The target is a putative exported protein from Burkholderia, possibly a single domain of it.

Target sequence: MAKLAATVAGMHVIVAMTGKTAEVEITVYPVGQPQRRQPAVVKVQEYLDAGVSVEMILQHAMHLASTTVRTVAARHSVSALPEST

Starting antibody Fv, numbered sequentially along each chain: VH: QVQLVQSGGEVKKPGASVKVSCKASGYTFTIRNISWVRQAPGQGLEWMGWIFLKFDATKYAQKVQGRVSMTIDTHTSTANMELRSLRSDDTAVYYCAKLLRIIGSSGTYYYPIVWGQGTTVTVSS VL: DVVMTQSPLSLPVTLGQPASISCRSSQSVLNIFGDNYLSWFQQRPGQSPRRLIYKASNRDSGVPDRFSGSGSGTDFTLKISRVEAEDVGVYYCMQNHGNTATFGGGTKVEIK

Structure prediction before any mutation:
């Protein structure tokens, strides 16, 4: 199993590949709470076939997951305004 | 059915830059990945780098890191490789290559590689 | 960087006889799926390269079955069971296990 983990905007973010299927499992849950959700699954066989390494796939999946978490957190802020330019 | 057509050969002086283009034709999909490989006269193949747009993934060989830029224009289905600060040992044939994904008659995927015809870049003083 | 070492550098062969080309990597190319990210390429005189084998042992579409690949980890072999005139050219191994790729130095196959 290969994985990366980070804390982003009060959430644990975990991206992992088991080596059994060409799938990245993405898990997001609040810090201080148990994991209770099914992980999201992204199929990545075509990227492995294209020569994208497991390490790069995980780093990119972490980047996408973290960006999503930050975007959702920003939308729940009542002080947030759309950024101009 | 897919062809990769590269730009014409170039002669450059040391310190100049070169831009080699690689355009897909006969293809119903936009180019989203490309690899670049070069071959100096009488020498073996040398991987230069690759770009894979979906993951915003671009990687370059250490030997050319800092001097090379690879881009894909999906609107024109054209990949470009720019090599700066040219040296005489950059004299080579430059190839682009693309991994395809094709569904065979049994429903099994095949992943052939299509290569461009090569672009000769000569760096001489 | 992962160094790929091929042997022999030159391989004169008799038509109809087998040929064998060796490739060794300085690091394992085996990933977490048990796949070896090792490919074999052929370059005929005056032509662009052509991939023959991917993931150590899988023939690409349209590659004759006289070509076969074997090996795991660091040691790999390309075999041609019966060499034909069209097999003349230079053969390269390549690894792409990590974030970059490296080619071996090549093996020139000639008819003697």
């Amino acid at each position: 199993m290969a994985k990366l983990a980070a804390t982003v905007a009060g959430m644990h973010v975990i991206v992992a590949m088991t080596g059994k299927t060409a799938e990245v499992e993405i898990t997001v849950y609040p810090v201080g709470q148990p994991q209770r959700r099914q992980p999201a699954v992204v199929k990545v066989q075509e990227y492995l076939d294209a020569g994208v390494s497991v390490e790069m796939i995980l780093q990119h999946a972490m980047h996408l997951a973290s960006t999503t978490v930050r975007t959702v957190a920003a939308r729940h802020s009542v002080s947030a305004l759309p950024e101009s330019t | 059915q897919v062809q990769l057509v590269q730009s014409g050969g170039e002669v450059k002086k040391p310190g100049a830059s070169v831009k080699v283009s690689c355009k897909a034709s006969g293809y119903t999909f936009t180019i989203r990945n490309i690899s670049w490989v070069r071959q100096a006269p009488g020498q073996g193949l040398e991987w230069m780098g690759w770009i894979f747009l979906k993951f915003d993934a671009t990687k370059y060989a250490q030997k050319v890191q800092g001097r090379v830029s690879m881009t894909i224009d999906t609107h024109t289905s054209t990949a470009n490789m720019e090599l700066r600060s040219l040296r005489s040992d950059d004299t080579a044939v430059y190839y682009c290559a693309k991994l395809l994904r094709i569904i065979g008659s049994s429903g099994t995927y095949y992943y052939p590689i299509v290569w461009g015809q090569g672009t000769t870049v000569t760096v001489s003083s | 960087d992962v160094v790929m070492t091929q042997s022999p550098l030159s391989l004169p062969v008799t038509l109809g006889q087998p040929a064998s080309i060796s490739c060794r990597s300085s690091q394992s190319v085996l990933n977490i799926f048990g796949d070896n990210y090792l490919s074999w390429f052929q370059q005929r005189p005056g032509q662009s390269p052509r991939r023959l084998i991917y993931k150590a042992s899988n023939r690409d579409s349209g590659v004759p079955d006289r070509f076969s690949g074997s090996g795991s980890g660091t040691d790999f072999t390309l075999k041609i069971s019966r060499v034909e005139a069209e097999d003349v050219g230079v053969y390269y191994c390549m690894q792409n296990h990590g974030n970059t790729a490296t080619f071996g130095g090549g093996t020139k196959v000639e008819i003697k």

All structures and binding outcomes here are computed predictions, not measurements.

Trial 1 is heavy p.Phe52Met, and its predicted binding is judged worse than that of the starting design. In CDR-H2, heavy Phe52 rests against target Tyr47, Ala50 and Val52. The variant yields no reliable bound structure, so its contacts cannot be read. A flat ring may fill this hydrophobic patch better than a flexible chain. Phenylalanine stays.

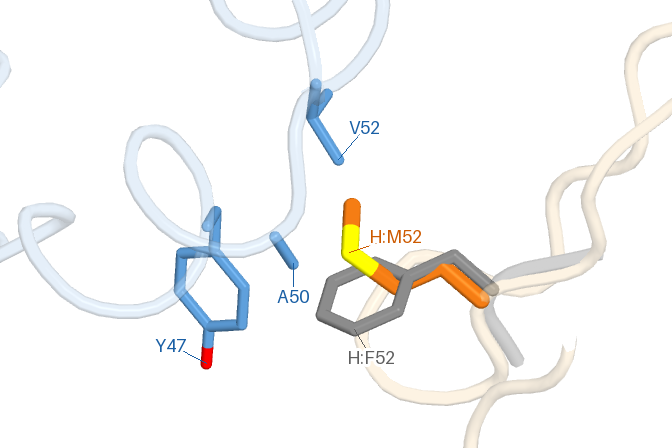
Heavy p.Phe52Met is overlaid on the earlier pose near target Tyr47, Ala50 and Val52, with the old side chain gray, the new one orange and target residues blue. The close-ups each come from a single predicted structure, whose polar contacts are dashed; some don't hold up in repeat predictions, and the text doesn't count them.

Trial 2 is light p.Phe33Tyr + p.Gly98Asp, whose predicted binding surpasses that of the starting design. In CDR-L1, light Tyr33 keeps the phenylalanine's contacts with target Met17, Thr21 and Leu48, trades Gly19 and Val54 for Lys20 and Ala22, and hydrogen-bonds to the backbone of Thr18 and Thr21. A hydroxyl on the ring plausibly suits a loop with accessible backbone groups. Light Asp98 in CDR-L3 only grazes the target, as glycine did. Nearby, light Tyr37 gains hydrogen bonds to target Gln45 and Asp49. Neither replacement is tested alone, and both are carried forward.

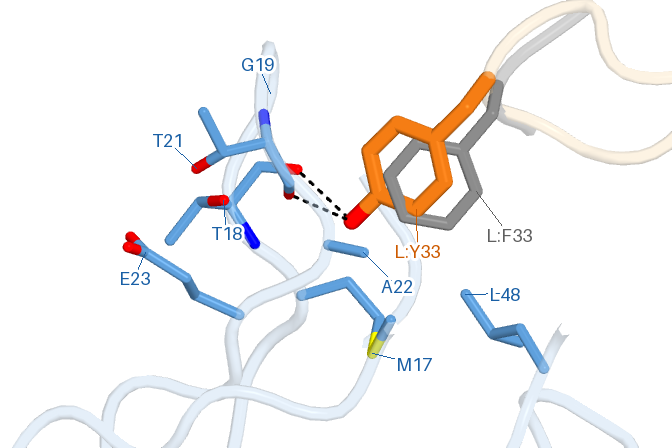
Light p.Phe33Tyr is shown with target Met17, Thr18, Thr21, Ala22 and Leu48.

Trial 3 introduces heavy p.Phe52Met into this new background, and predicted binding holds steady. Methionine keeps target Val52 but gives up Tyr47 and Ala50. The revised light chain may make the ring less necessary than in trial 1, though the contacts do not establish this. The replacement is not kept.

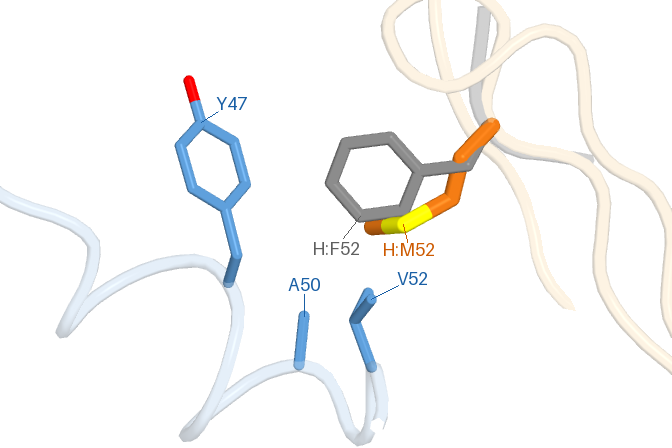
Heavy p.Phe52Met is shown with target Tyr47, Ala50 and Val52.

Trial 4 sets heavy p.Lys59His + light p.Asn99Gly against the best design so far, and its predicted binding is judged worse. Heavy His59 meets target Met56 and hydrogen-bonds to His60, where lysine hardly reached the surface. Light Gly99, however, loses the asparagine's hydrogen bonds to target Gly51 and Ser53. The pose shifts, and heavy Phe55 leaves target Val52 and Ile57. Losing a polar anchor in CDR-L3 is a plausible cause, but the pair cannot be separated. Both are dropped.

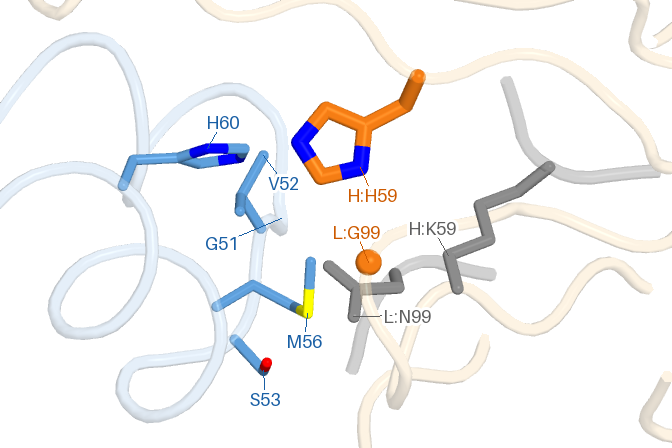
Light p.Asn99Gly and heavy p.Lys59His are shown with target Gly51, Ser53, Met56 and His60.

Trial 5 is heavy p.Leu99Arg, whose modelled binding surpasses that of the best design so far. In CDR-H3, heavy Leu99 lay against target Asp49 with no way to answer its charge. Arginine preserves the contact and adds a salt bridge, while light Lys55 also moves against Asp49. Positive charge appears to suit this acidic helix, and the arginine is carried forward.

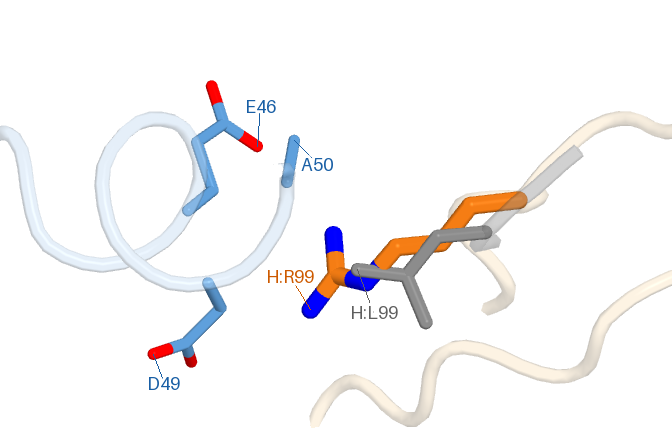
Heavy p.Leu99Arg is shown with target Glu46, Asp49 and Ala50.

Trial 6 introduces heavy p.Arg99Tyr + light p.Ile32Leu, and predicted binding declines. Heavy Tyr99 sits against target Ala50 and forfeits the salt bridge to Asp49. Light Leu32 touches target Val54 in place of Met17. The lost charge pairing would fit trial 5, although the leucine may contribute. Neither is kept.

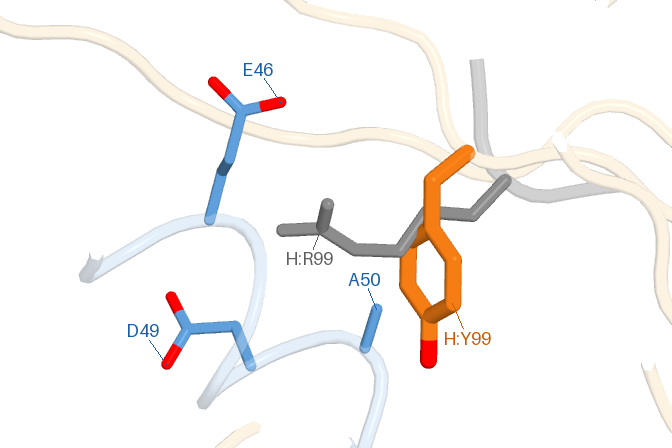
Heavy p.Arg99Tyr is shown with target Glu46, Asp49 and Ala50.

Trial 7 is heavy p.Phe55Tyr, and its predicted binding is judged equivalent to that of the best design so far. Either ring nestles among target Tyr47, Val52, Met56, Ile57 and His60. The added hydroxyl finds no hydrogen-bond partner on the target, suggesting that the ring does the work here. Phenylalanine stays.

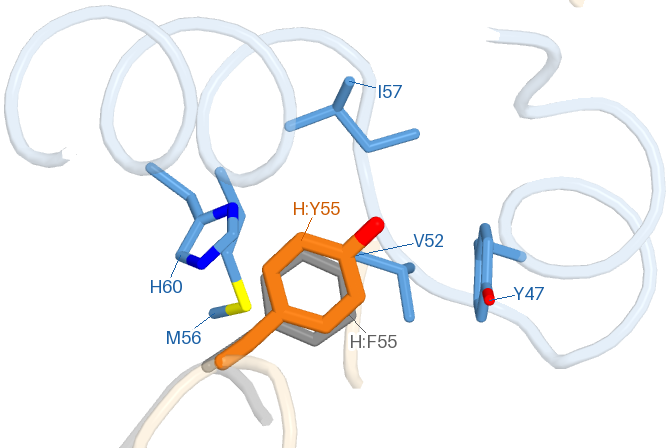
Heavy p.Phe55Tyr is shown with target Tyr47, Val52, Met56, Ile57 and His60.

Trial 8 is heavy p.Ala57Gly + light p.Lys55Ile, whose predicted binding trails far behind the best design so far. No dependable complex emerges. Glycine removes the methyl group that touched target Met56, and isoleucine removes the CDR-L2 salt bridge to target Asp49. Either loss could matter, and both replacements are discarded.

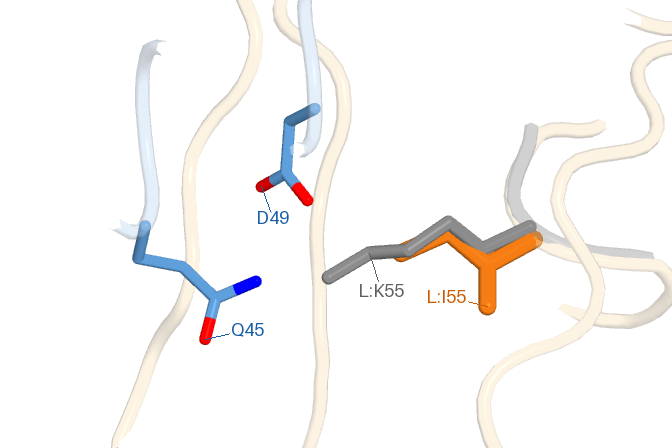
Light p.Lys55Ile is overlaid on the earlier pose near target Gln45 and Asp49.

Trial 9 introduces light p.Tyr37His, and predicted binding holds steady. Light Tyr37 hydrogen-bonds to target Gln45 and Asp49 and leans on Leu48, whereas the smaller histidine only rests against Asp49. The contacts do not explain why those losses cost so little. Tyrosine is retained.

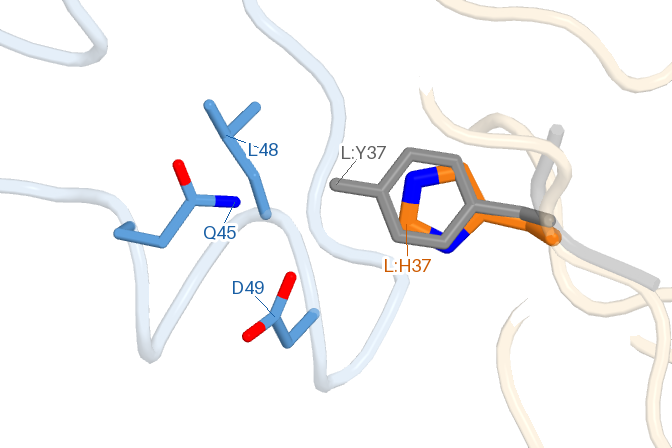
Light p.Tyr37His is shown with target Gln45, Leu48 and Asp49.

Trial 10 compares heavy p.Lys54Phe + light p.Tyr37Lys with the best design so far, and its predicted binding is judged worse. Heavy Phe54 keeps target Tyr47 and His60 and reaches Leu64. Light Lys37 hydrogen-bonds to the backbone of target Leu48 but forms no salt bridge with Asp49, so a nearby positive charge does not guarantee a pairing. Light Tyr33 also loses its hold on target Thr18 and Lys20. The cost cannot be assigned to one replacement, and neither is kept.

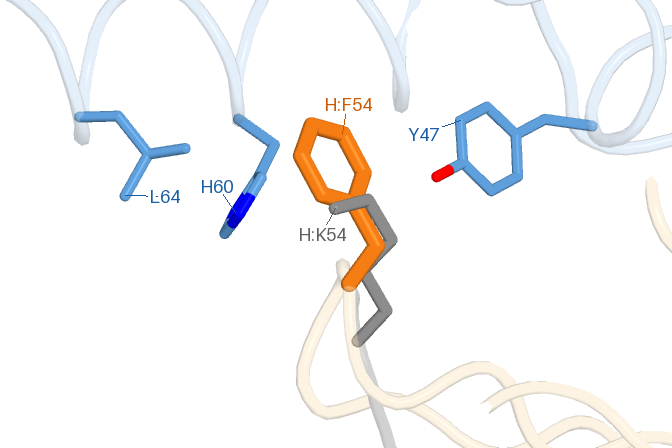
Heavy p.Lys54Phe is shown with target Tyr47, His60 and Leu64.

Trial 11 is heavy p.Lys59Ile + p.Arg99Tyr, whose predicted binding trails that of the best design so far. Heavy Ile59 makes no lasting contact, though the lysine only brushed target Met56. Heavy Tyr99 again exchanges the salt bridge to target Asp49 for contact with Ala50. A second decline with a different partner strengthens the inference that arginine matters here. Both are dropped.

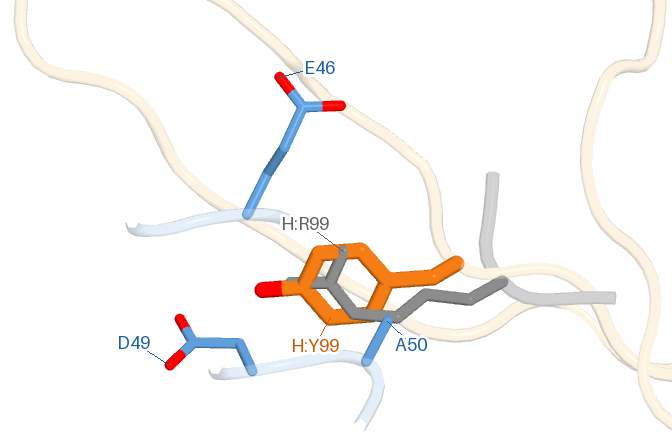
Heavy p.Arg99Tyr is shown with target Glu46, Asp49 and Ala50.

Trial 12 introduces light p.Tyr37Trp, and predicted binding declines sharply. The variant has no trustworthy pose. Since histidine was tolerated without the tyrosine's hydrogen bonds, the likelier problem is that the bulky indole does not fit beside target Gln45, Leu48 and Asp49. Tyrosine stays.

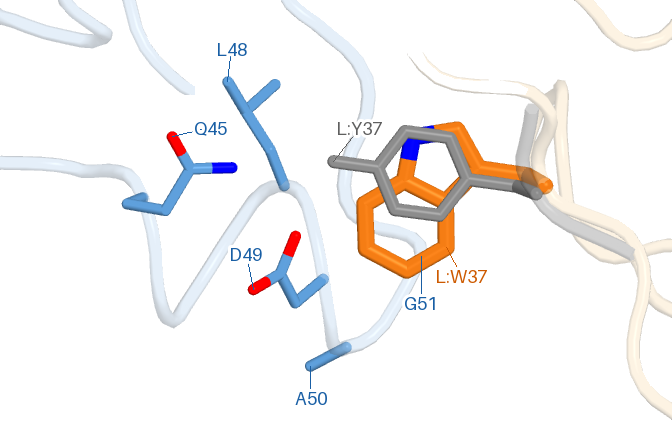
Light p.Tyr37Trp is overlaid on the earlier pose near target Gln45, Leu48, Asp49, Ala50 and Gly51.

Trial 13 is heavy p.Phe55Tyr + light p.Tyr33Glu, and its predicted binding is judged far worse than that of the best design so far. The complex cannot be placed with confidence. Heavy Tyr55 alone was neutral in trial 7, which points to light Glu33. It removes the ring and hydroxyl that engaged the target loop and probably brings a charge beside hydrophobic Met17 and Leu48. Neither is kept.

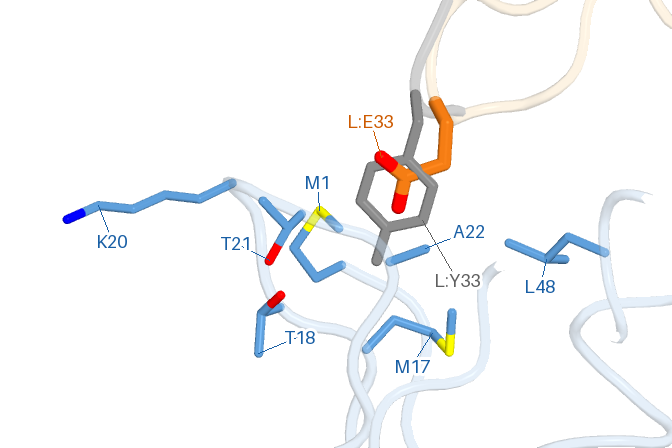
Light p.Tyr33Glu is overlaid on the earlier pose near target Met17, Thr18, Lys20, Thr21, Ala22 and Leu48.

Trial 14 is heavy p.Phe52Gln + light p.Asn96Met, whose predicted binding falls far short of the best design so far. Again there is no reliable bound structure. Glutamine puts a polar amide where heavy Phe52 met target Tyr47 and Val52. Methionine lengthens a CDR-L3 side chain that just skimmed target Asp49, Ala50 and Gly51. Polarity at the first site or crowding at the second could be responsible, and both are discarded.

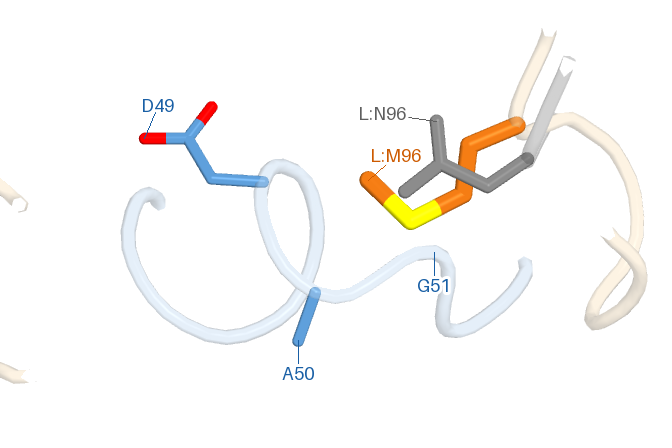
Light p.Asn96Met is shown with target Asp49, Ala50 and Gly51.

Trial 15 introduces heavy p.Ala57Leu + light p.Asp98Arg, and predicted binding improves. Heavy Leu57 offers target Met56 a larger hydrophobic surface than alanine did. Light Arg98 lies against target Ser53, which aspartate scarcely reached, and forms no salt bridge. Heavy Trp50 moves from target Met56 onto Ala50, Gly51 and Val52. A snugger fit may explain the gain, though neither replacement can be credited alone. Both are carried forward.

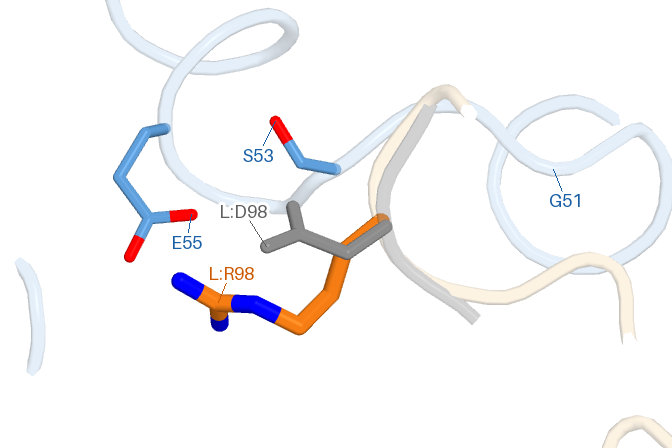
Light p.Asp98Arg is shown with target Gly51, Ser53 and Glu55.

Trial 16 tests light p.Tyr37Trp in this background, and its predicted binding is judged far worse than that of the best design so far. The tyrosine's contacts with target Gln45, Leu48 and Asp49 give way to an unresolved pose, as in trial 12. This again suggests limited room, and tyrosine stays.

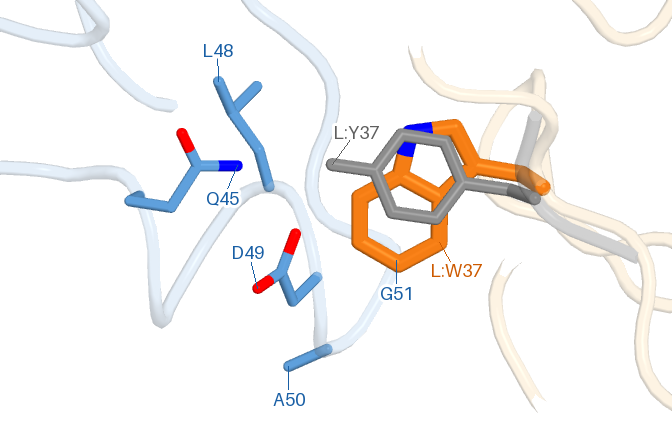
Light p.Tyr37Trp is overlaid on the earlier pose near target Gln45, Leu48, Asp49, Ala50 and Gly51.

The best design overall comes from trial 15 and carries heavy p.Ala57Leu + p.Leu99Arg and light p.Phe33Tyr + p.Gly98Arg relative to the start. Its predicted binding is far better than the starting design's, with moderate confidence in the modelled interface.

Final design: VH: QVQLVQSGGEVKKPGASVKVSCKASGYTFTIRNISWVRQAPGQGLEWMGWIFLKFDLTKYAQKVQGRVSMTIDTHTSTANMELRSLRSDDTAVYYCAKRLRIIGSSGTYYYPIVWGQGTTVTVSS VL: DVVMTQSPLSLPVTLGQPASISCRSSQSVLNIYGDNYLSWFQQRPGQSPRRLIYKASNRDSGVPDRFSGSGSGTDFTLKISRVEAEDVGVYYCMQNHRNTATFGGGTKVEIK

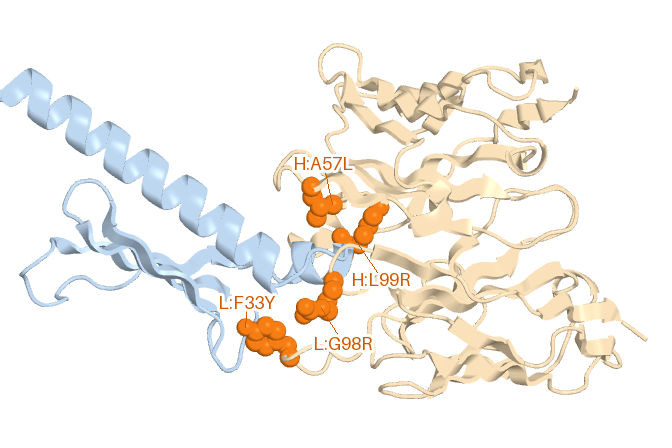
The final complex is shown with the target pale blue, the binder pale orange and side chains that differ from the start as orange spheres.

For this target, the predictions favor positive charge facing Glu46 and Asp49. Heavy Arg101 forms a salt bridge with the first and light Lys55 with the second. Heavy Arg99 is preferred too, although in the final model it touches Asp49 and hydrogen-bonds to the Glu46 backbone, without its earlier salt bridge. Across target Tyr47, Ala50, Val52, Met56, Ile57 and His60, the predictions favor the hydrophobic face formed by heavy Trp50, Phe52, Phe55 and Leu57, with tyrosine tolerated at heavy 55.

On the light chain, they favor Tyr33 against the target loop from Thr18 to Ala22, Asn99 hydrogen-bonding to target Gly51 and Ser53, and a ring no larger than tyrosine at position 37. Light Arg98 is supported only together with heavy Leu57. The clearest thing to avoid is tryptophan at light 37, followed by glutamate at light 33 and tyrosine at heavy 99. On weaker, paired evidence, the predictions also disfavor giving up light Lys55 or Asn99, or making heavy 52 polar.